# Mutations in a nanobody designed against a LytR/AlgR family response regulator

The target was a LytR/AlgR family response regulator transcription factor from Flavihumibacter.

Target sequence: MRKDIFISSQNRIIRIKPEDIVLVEATREYRQIKTTSKNYLVHTPIIKLESILYPHGFLRVHRKFIIPISRISHVERKHVFLDDLEIPIGYSFYKNFLKQLDILL

Starting nanobody, numbered sequentially along the chain: QVQLVESGGALVQPGGSLRLSCAASGFTRGIIIMRWYRQAPGKEREWVAGMLRRQDYKSYEDSVKGRFTISRDDARNTVYLQMNSLKPEDTAVYYCNVDGRGEYWGQGTQVTVSS

Backbone model:
């Protein structure tokens, strides 16, 4: 399993550790990869980022958001929380999201 | 809207110590990442340290590891940077940065390390 991700930014190829990624947020023009160090802007489509990040324990929860499972504090009525940060779970993403969590009853 | 005010920048001798503070006000509920950056004259702004607000996770730029410590006081909405064993190359304007679904910057505080 690869431990690091590489992105192209401002004429450099930059190594990013998946464990440093806190949140991926899409806008109309770019995807912002928010890390514990810097934020990085990429033009990579969110569906491609989703496929790259999935083996590293990330789930797409919204048309605009990909999150690391490891940073989920709780889930409440179609919202996932990264500590105090509330992220909506998109309608079409909800069933798959719950399926991926391996919830113990 | 989040407002950030840094303080604690000073002139200090090499080998000395200094603690920077960054007080956050306004809508702080969405902040999950807290960081320090610095910018020396004629250079680009560079990341120095970062931490998560609620989890015990901290990271540092290689040149400051072991010398600098980022920390927070959640009750006061304040982030700190403890700077030990200061060197002339640490001379810069230090900026506080917070992030979540919005990213905010302070105006900076000057640190000068000189004999």
């Amino acid at each position: 399993m690869r431990k690091d991700i590489f992105i192209s930014s401002q004429n450099r190829i930059i190594r990013i550790k998946p464990e440093d990624i806190v949140l991926v947020e899409a806008t109309r023009e770019y995807r912002q990869i928010k890390t514990t160090s810097k934020n990085y802007l990429v033009h990579t489509p969110i569906i491609k980022l989703e496929s790259i990040l999935y083996p590293h324990g990330f789930l797409r929860v919204h048309r605009k958001f990909i999150i690391p499972i490891s940073r989920i504090s709780h889930v409440e009525r179609k919202h996932v929380f990264l500590d105090d940060l509330e992220i909506p779970i998109g309608y079409s993403f909800y069933k798959n999201f719950l399926k991926q969590l391996d919830i113990l009853l | 809207q989040v407002q950030l005010v840094e303080s604690g920048g000073a002139l200090v001798q090499p080998g000395g110590s200094l603690r920077l503070s960054c007080a956050a006000s306004g809508f702080t509920r969405g902040i999950i990442i807290m960081r320090w950056y610095r910018q020396a004259p004629g250079k680009e702004r560079e990341w120095v340290a970062g931490m998560l607000r609620r989890q015990d996770y901290k990271s540092y730029e290689d040149s400051v590891k072991g010398r600098f410590t980022i920390s927070r006081d959640d009750a006061r909405n304040t982030v700190y940077l403890q700077m030990n064993s200061l060197k002339p190359e640490d001379t810069a304007v230090y900026y506080c940065n917070v992030d979540g679904r919005g990213e905010y910057w302070g105006q900076g505080t000057q640190v000068t390390v000189s004999s």

All structures and changes in binding were computed from predicted interfaces, and none was measured.

(1) Arg35His + Tyr57Lys + Gly100Tyr was a far poorer predicted binder than the starting design, which remained the incumbent. Arg35 in CDR1 had hydrogen-bonded to the target's Asn39 and to its backbone at Thr35 and Ser37. Tyr57 in CDR2 had bonded to target Asp20, and the backbone of Gly100 in CDR3 to target Lys34. The variant could not be placed reliably on the target, so its contacts were unknown, and no single mutation could be blamed.

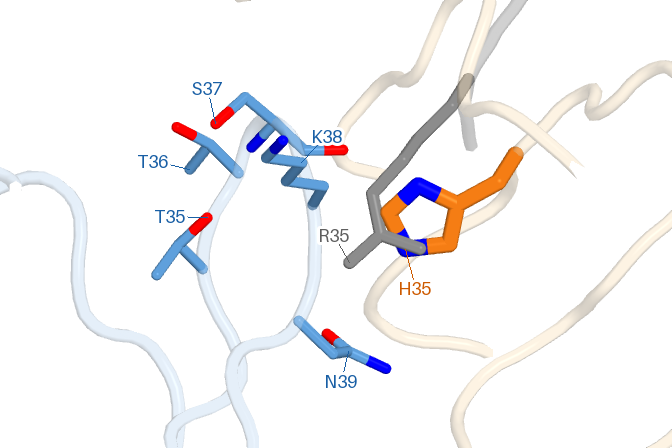
Arg35His is shown with the old side chain in gray, the new one in orange, and target Thr35 through Asn39 in blue. Dashes in these pictures mark polar contacts in a single prediction; only those that persist from model to model count as bonds in the text.

(2) Ile32Leu left the modelled interaction essentially unchanged and was not kept. In CDR1, isoleucine had rested against target Val22 and Leu85, while leucine also reached target Leu82 and Asp83. This largely hydrophobic patch appeared to accept either isomer.

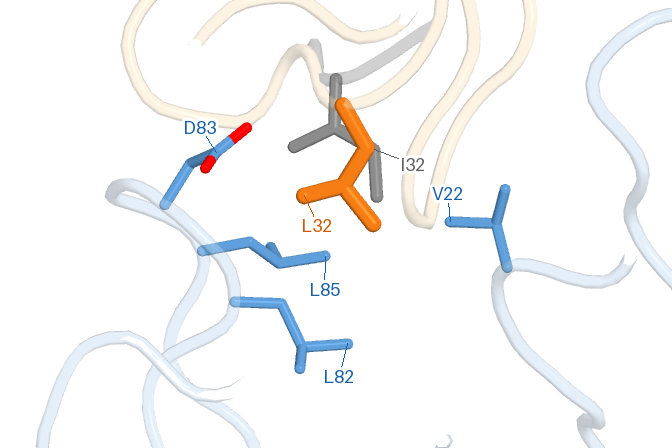
Ile32Leu is shown with target Val22, Leu82, Asp83 and Leu85.

(3) Arg29His performed on a par with the incumbent in silico and was set aside. Both side chains only grazed target Asp84, suggesting that the charge of this CDR1 arginine contributed little despite the nearby carboxylate.

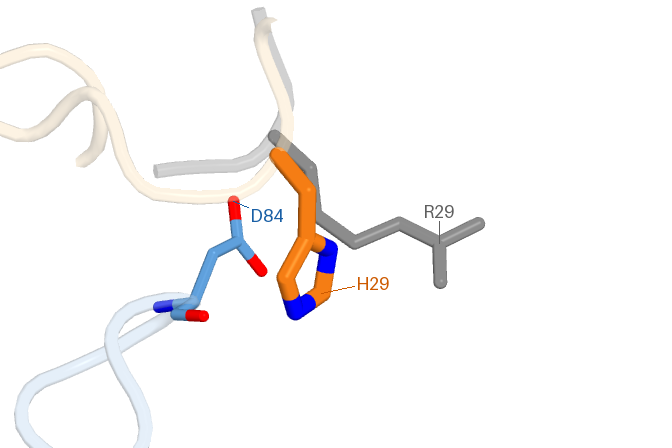
Arg29His is shown beside target Asp84.

(4) Gly102Lys was a better predicted binder and became the incumbent. Like the glycine before it, this CDR3 lysine made only marginal contact with target Lys34. Its neighbor Arg101, however, traded a hydrogen bond to the backbone of target Glu86 for a salt bridge with target Glu25 and a backbone hydrogen bond to target Lys34. Binder Ile33 also settled against target Thr36. The benefit was probably indirect, perhaps because replacing a flexible glycine changed how the loop lay.

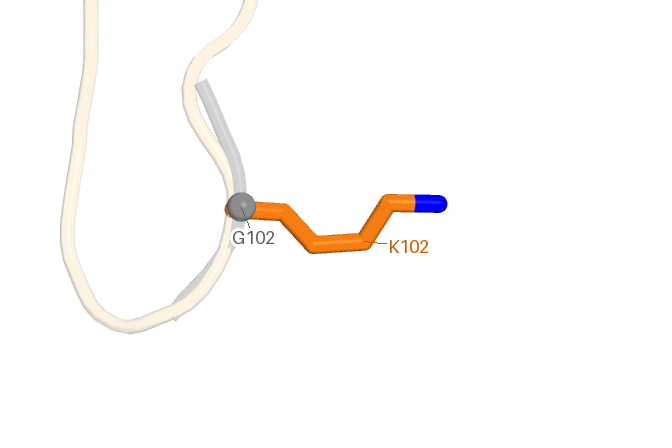
Gly102Lys is shown, with no target residue close enough to be drawn.

(5) Arg53Lys made no appreciable difference to predicted binding, and arginine was retained. This CDR2 position had lacked a steady partner, whereas lysine formed a salt bridge with target Asp84. An exposed ion pair may barely repay the cost of shedding water, which could explain the lack of gain.

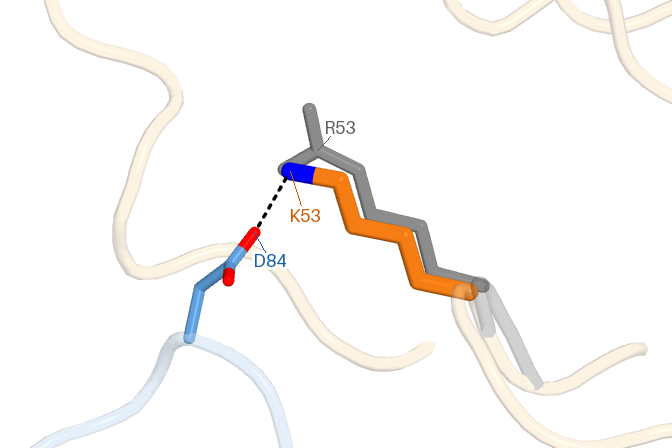
Arg53Lys is shown with target Asp84.

(6) Ile32Leu + Arg54Tyr + Gln55Lys outperformed the incumbent in silico, and all three mutations were carried forward. Binder Leu32 lay against target Leu82 and Leu85, where isoleucine had met Val22 and Leu85. In CDR2, Tyr54 gave up the arginine's salt bridge with target Asp84 for a hydrogen bond, and rested across both Asp83 and Asp84. Binder Lys55 formed a salt bridge with target Asp83 in place of the glutamine's hydrogen bond to target Arg71. Binder Arg29 and the backbone of Gly30 also engaged Asp84. Fuller coverage of this acidic loop plausibly helped, although the contribution of each mutation was not resolved.

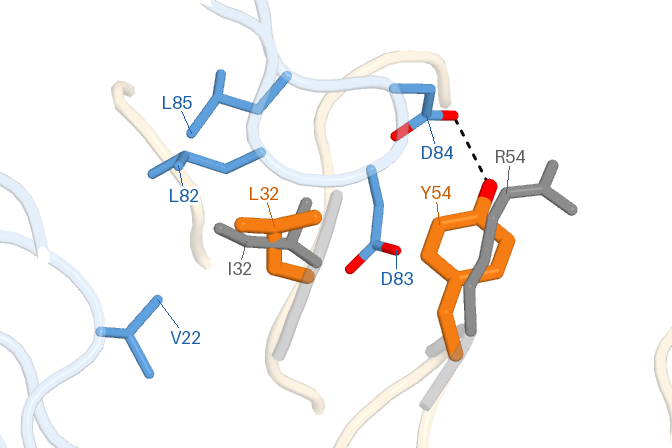
Ile32Leu and Arg54Tyr are shown with target Val22 and Leu82 through Leu85.

(7) With Met34Leu, the modelled interaction got stronger, and the variant became the incumbent. Neither side chain at this CDR1 position touched the target consistently, so the contacts did not explain the gain. The position usually faces the nanobody core, where leucine may have better supported the neighboring interface residues Ile33 and Arg35.

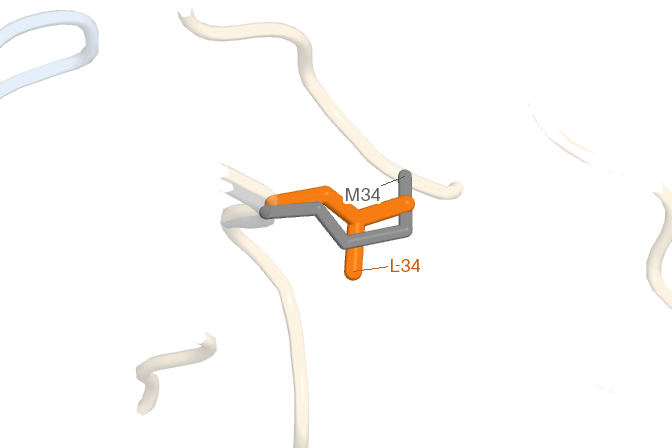
Met34Leu is shown, with no target residue near enough to appear.

(8) Lys55Arg was about as good a predicted binder as the incumbent, which stayed in place. Arginine preserved the salt bridge from CDR2 to target Asp83, suggesting that either positively charged group could serve.

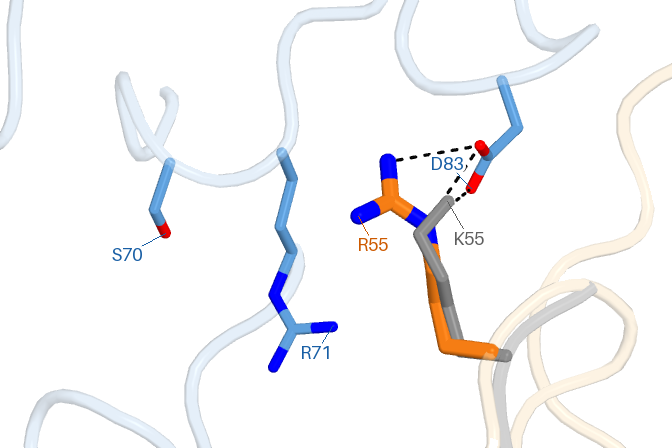
Lys55Arg is shown with target Ser70, Arg71 and Asp83.

(9) Gly50Asp underperformed severely in silico and was discarded. The CDR2 glycine had sat just within reach of target Thr36, and with aspartate no dependable arrangement of the complex emerged. There was probably too little room for a side chain, particularly a charged one that would have to give up its water.

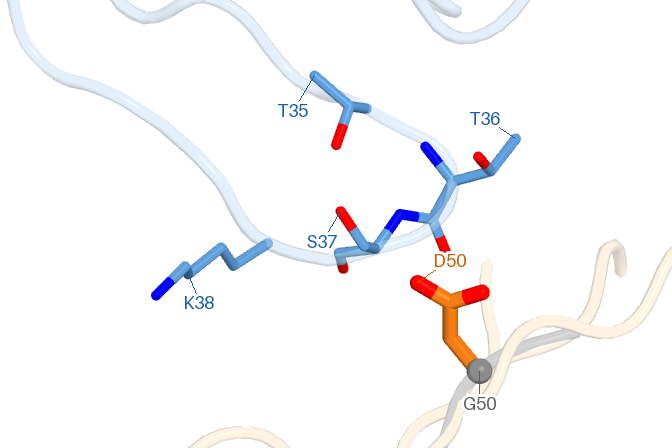
Gly50Asp is laid onto the earlier design's pose, with target Thr35, Thr36, Ser37 and Lys38.

(10) After Tyr57Thr, the modelled interaction stayed about level, and tyrosine was kept. The shorter CDR2 side chain lost the hydrogen bond to target Asp20 and only brushed target Thr36, against which the ring had rested. Those contacts therefore seemed dispensable.

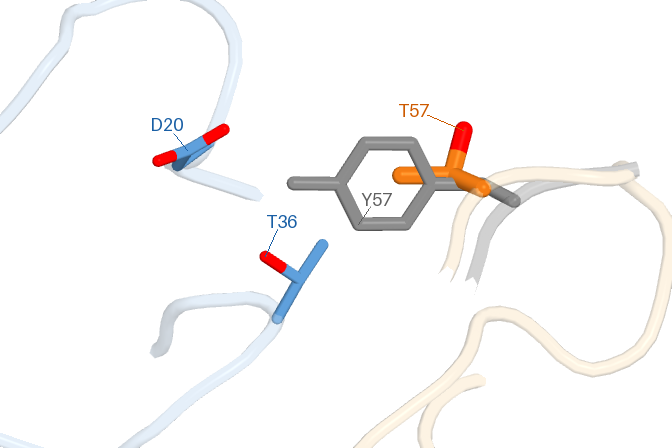
Tyr57Thr is shown with target Asp20 and Thr36.

(11) Gly30Arg + Gly50Thr + Met51Thr made the modelled interaction much weaker and was dropped. In CDR1, Arg30 lost the glycine's backbone hydrogen bond to target Asp84. In CDR2, Thr50 pressed against target Thr36 and bonded to its backbone, while Thr51 lost the methionine's faint contact there. Binder Ile33 and Leu52 came away from Thr36, and binder Arg29 from Asp84. A side chain at position 50 may have displaced its neighbors, consistent with variant 9, but the mutations could not be separated.

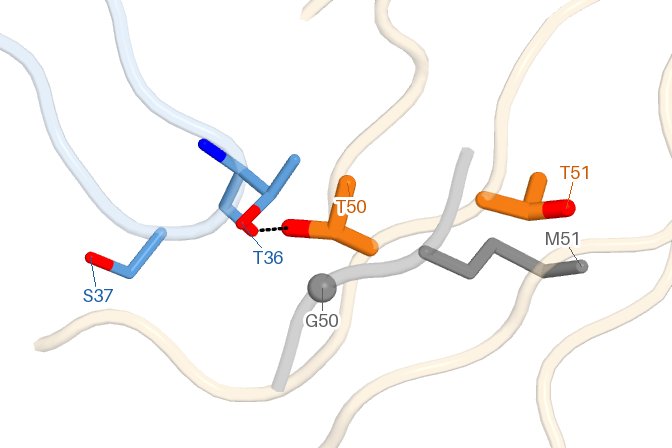
Gly50Thr and Met51Thr are shown with target Thr36 and Ser37.

(12) Leu52Phe was a poorer predicted binder and was not adopted. The CDR2 leucine had leaned on target Thr36, and phenylalanine extended to target Asp20, Val22 and Arg71 as well. The broader footprint may have carried a cost, since a nonpolar ring can shield charged groups from water without replacing their hydrogen bonds.

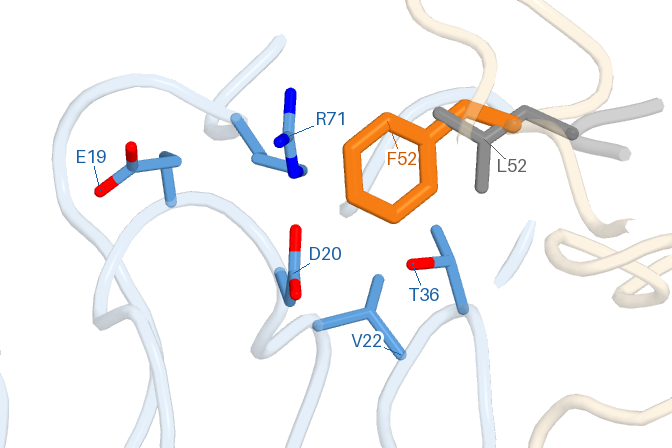
Leu52Phe is shown with target Glu19, Asp20, Val22, Thr36 and Arg71.

(13) Arg53His underperformed by a wide margin in silico, leaving the incumbent unchanged. The CDR2 arginine had only skimmed target Asp84, and histidine found no steady partner. Binder Arg101 lost contact with target Ile87 and regained a salt bridge with target Glu25 that the incumbent no longer made. These shifts did not readily explain so large a loss. Because lysine had been tolerated at position 53, a positive charge near the acidic loop may have mattered even without close contact.

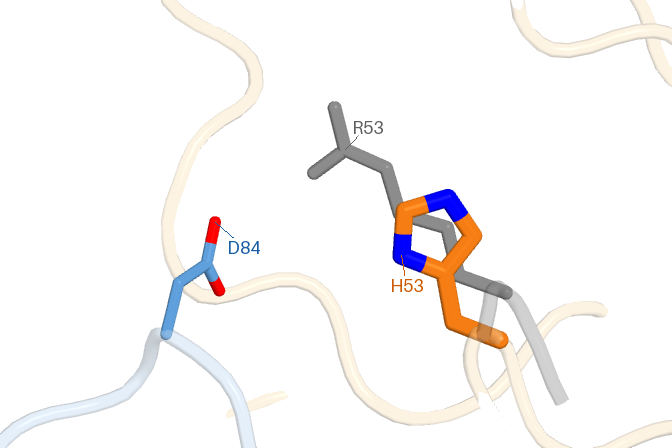
Arg53His is shown beside target Asp84.

(14) Tyr54Arg + Tyr57His + Asp99Asn was a much poorer predicted binder and was discarded. In CDR2, Arg54 restored the original salt bridge with target Asp84 but lost the tyrosine's close fit against it. Binder His57 still bonded to target Asp20, while shifting from target Thr36 to Glu19. In CDR3, Asn99 kept the hydrogen bond to target Asn39 but lost the salt bridge and close contact with target Lys34. Removing that negative charge was a plausible cause, although it was not tested alone.

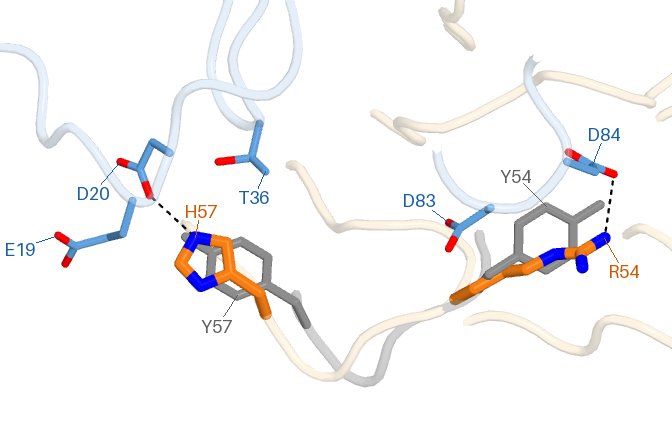
Tyr57His and Tyr54Arg are shown with target Glu19, Asp20, Thr36, Asp83 and Asp84.

(15) With Arg29Gly + Gly30Asn + Tyr54Met, the modelled interaction got far weaker, and the incumbent stood. In CDR1, Gly29 scarcely reached target Asp84, and Asn30 lost the backbone hydrogen bond to it, lying against target Leu85 instead. In CDR2, Met54 touched target Asp83 and bonded to it through its backbone, but no longer engaged Asp84. A new salt bridge from binder Arg53 to Asp84 apparently did not offset the combined losses around that residue.

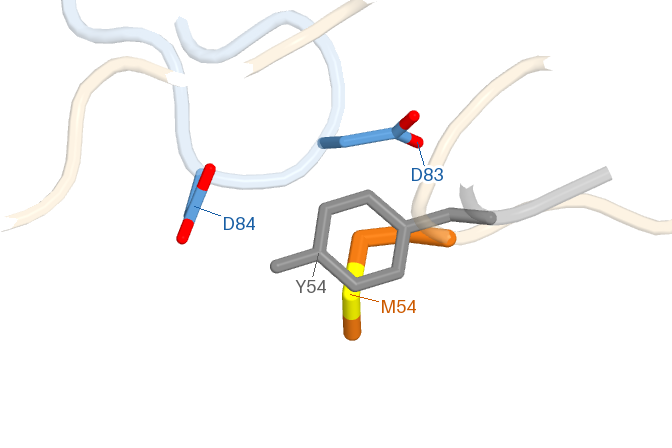
Tyr54Met is shown with target Asp83 and Asp84.

(16) Gly30Ser was a far poorer predicted binder and was not kept. The CDR1 backbone lost its hydrogen bond to target Asp84, and serine merely grazed target Leu85. Binder Arg101 also exchanged its backbone bond to target Lys34 for a bond to the backbone of target Glu86. Arginine, asparagine and serine at position 30 had all lost the Asp84 bond, suggesting that it required a backbone shape or close approach available to glycine.

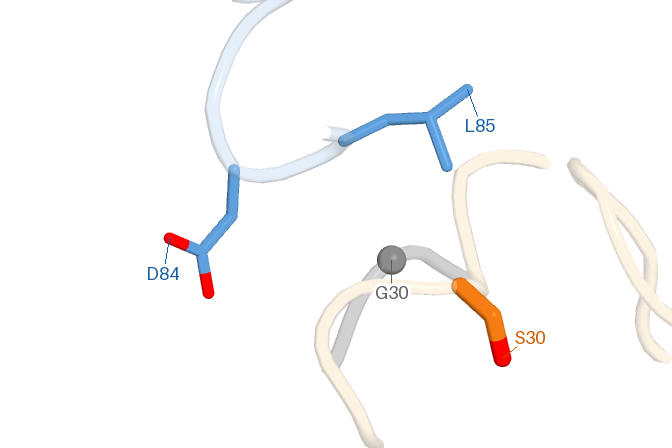
Gly30Ser is shown with target Asp84 and Leu85.

(17) Arg29Lys + Leu32Ile + Gly100Asp greatly underperformed the incumbent in silico and was dropped. In CDR1, Lys29 stayed against target Asp84 and Ile32 returned to target Val22 and Leu85, but the unmutated Gly30 lost its bond to Asp84. In CDR3, Asp100 lost the backbone hydrogen bond to target Lys34 and lay at the edge of target Leu85, a poor partner for a carboxylate. The missing backbone bonds may have caused the decline, though no mutation was isolated.

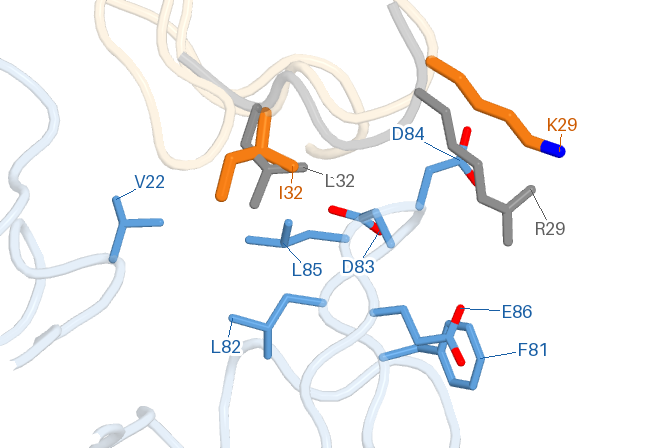
Leu32Ile and Arg29Lys are shown with target Val22 and Phe81 through Glu86.

(18) Arg29Phe + Arg53Gln + Asp99Glu sharply weakened the modelled interaction and was set aside. Phe29 in CDR1 still touched target Asp84, and Glu99 in CDR3 reproduced the aspartate's contacts with target Lys34 and Asn39. Gln53 in CDR2 lost the arginine's glancing contact with Asp84. These contacts explained little, but removing the charge at position 53 echoed Arg53His. Binder Arg101 also left target Ile87, as it had in variants 13, 14 and 15.

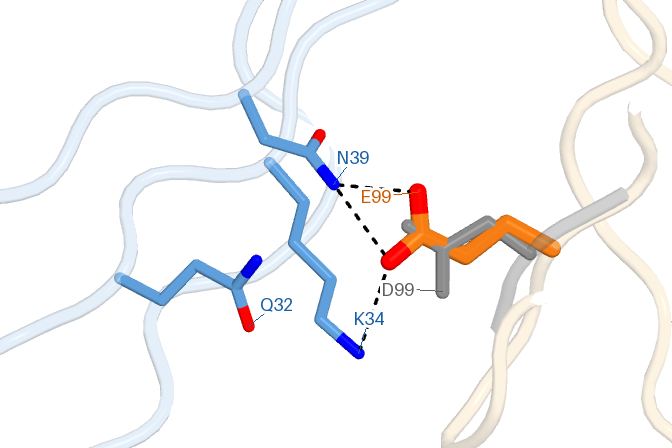
Asp99Glu is shown with target Gln32, Lys34 and Asn39.

(19) Tyr57His roughly matched the incumbent in silico and was not adopted. The CDR2 histidine preserved both the hydrogen bond to target Asp20 and the contact with target Thr36. This suggested that the loss in variant 14 arose from its other mutations or from the combination.

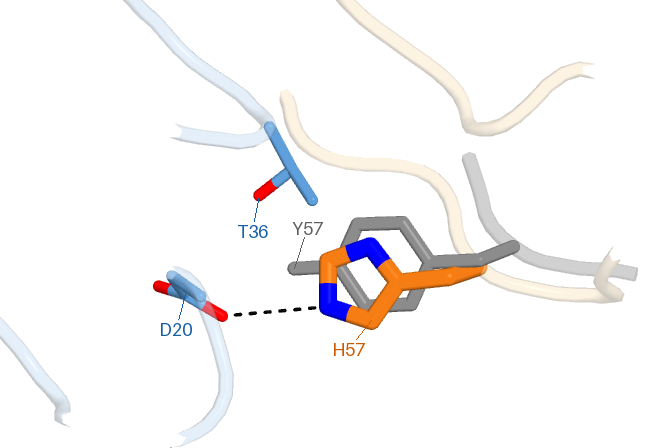
Tyr57His is shown with target Asp20 and Thr36.

The best design overall was variant 7, which carried Ile32Leu + Met34Leu + Arg54Tyr + Gln55Lys + Gly102Lys. It was a far better predicted binder than the starting nanobody, and its interface was modelled with confidence.

Final sequence: QVQLVESGGALVQPGGSLRLSCAASGFTRGILILRWYRQAPGKEREWVAGMLRYKDYKSYEDSVKGRFTISRDDARNTVYLQMNSLKPEDTAVYYCNVDGRKEYWGQGTQVTVSS

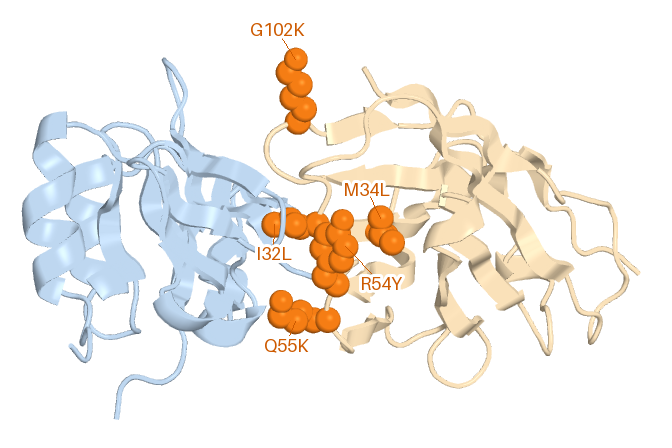
The final complex is shown with the target in pale blue, the binder in pale orange, and side chains that differ from the start as orange spheres.

The predictions favored a binder that surrounded the target's acidic Asp83 and Asp84 loop. On the binder, this meant glycine at 30 for a backbone hydrogen bond, lysine or arginine at both 53 and 55, and tyrosine at 54, although the changes at 54 and 55 were gained only in combination. Aliphatic side chains at binder positions 32 and 33 covered the adjoining hydrophobic patch of target Val22, Leu82 and Leu85.

Along target Lys34 to Asn39, the favored design offered hydrogen bonds from Arg35, nonpolar contacts from Trp47 and Leu52, a carboxylate at 99, and backbone bonds from Gly100 and Arg101. The long Arg101 side chain also lay across target Phe65, Leu85 and Ile87. Binder Leu34 and Lys102 each improved predicted binding with little or no direct contact, while position 57 accepted tyrosine, histidine or threonine.

The predictions disfavored adding a side chain at binder position 30 or 50, enlarging 52 to phenylalanine, and removing the positive charge at 53. Mutations at 35, 99 and 100 appeared only in combinations with much weaker predicted binding, so the case against each was less certain. Overall, the modelled interface favored preserved backbone hydrogen bonds and complementary charge over simply adding contacts.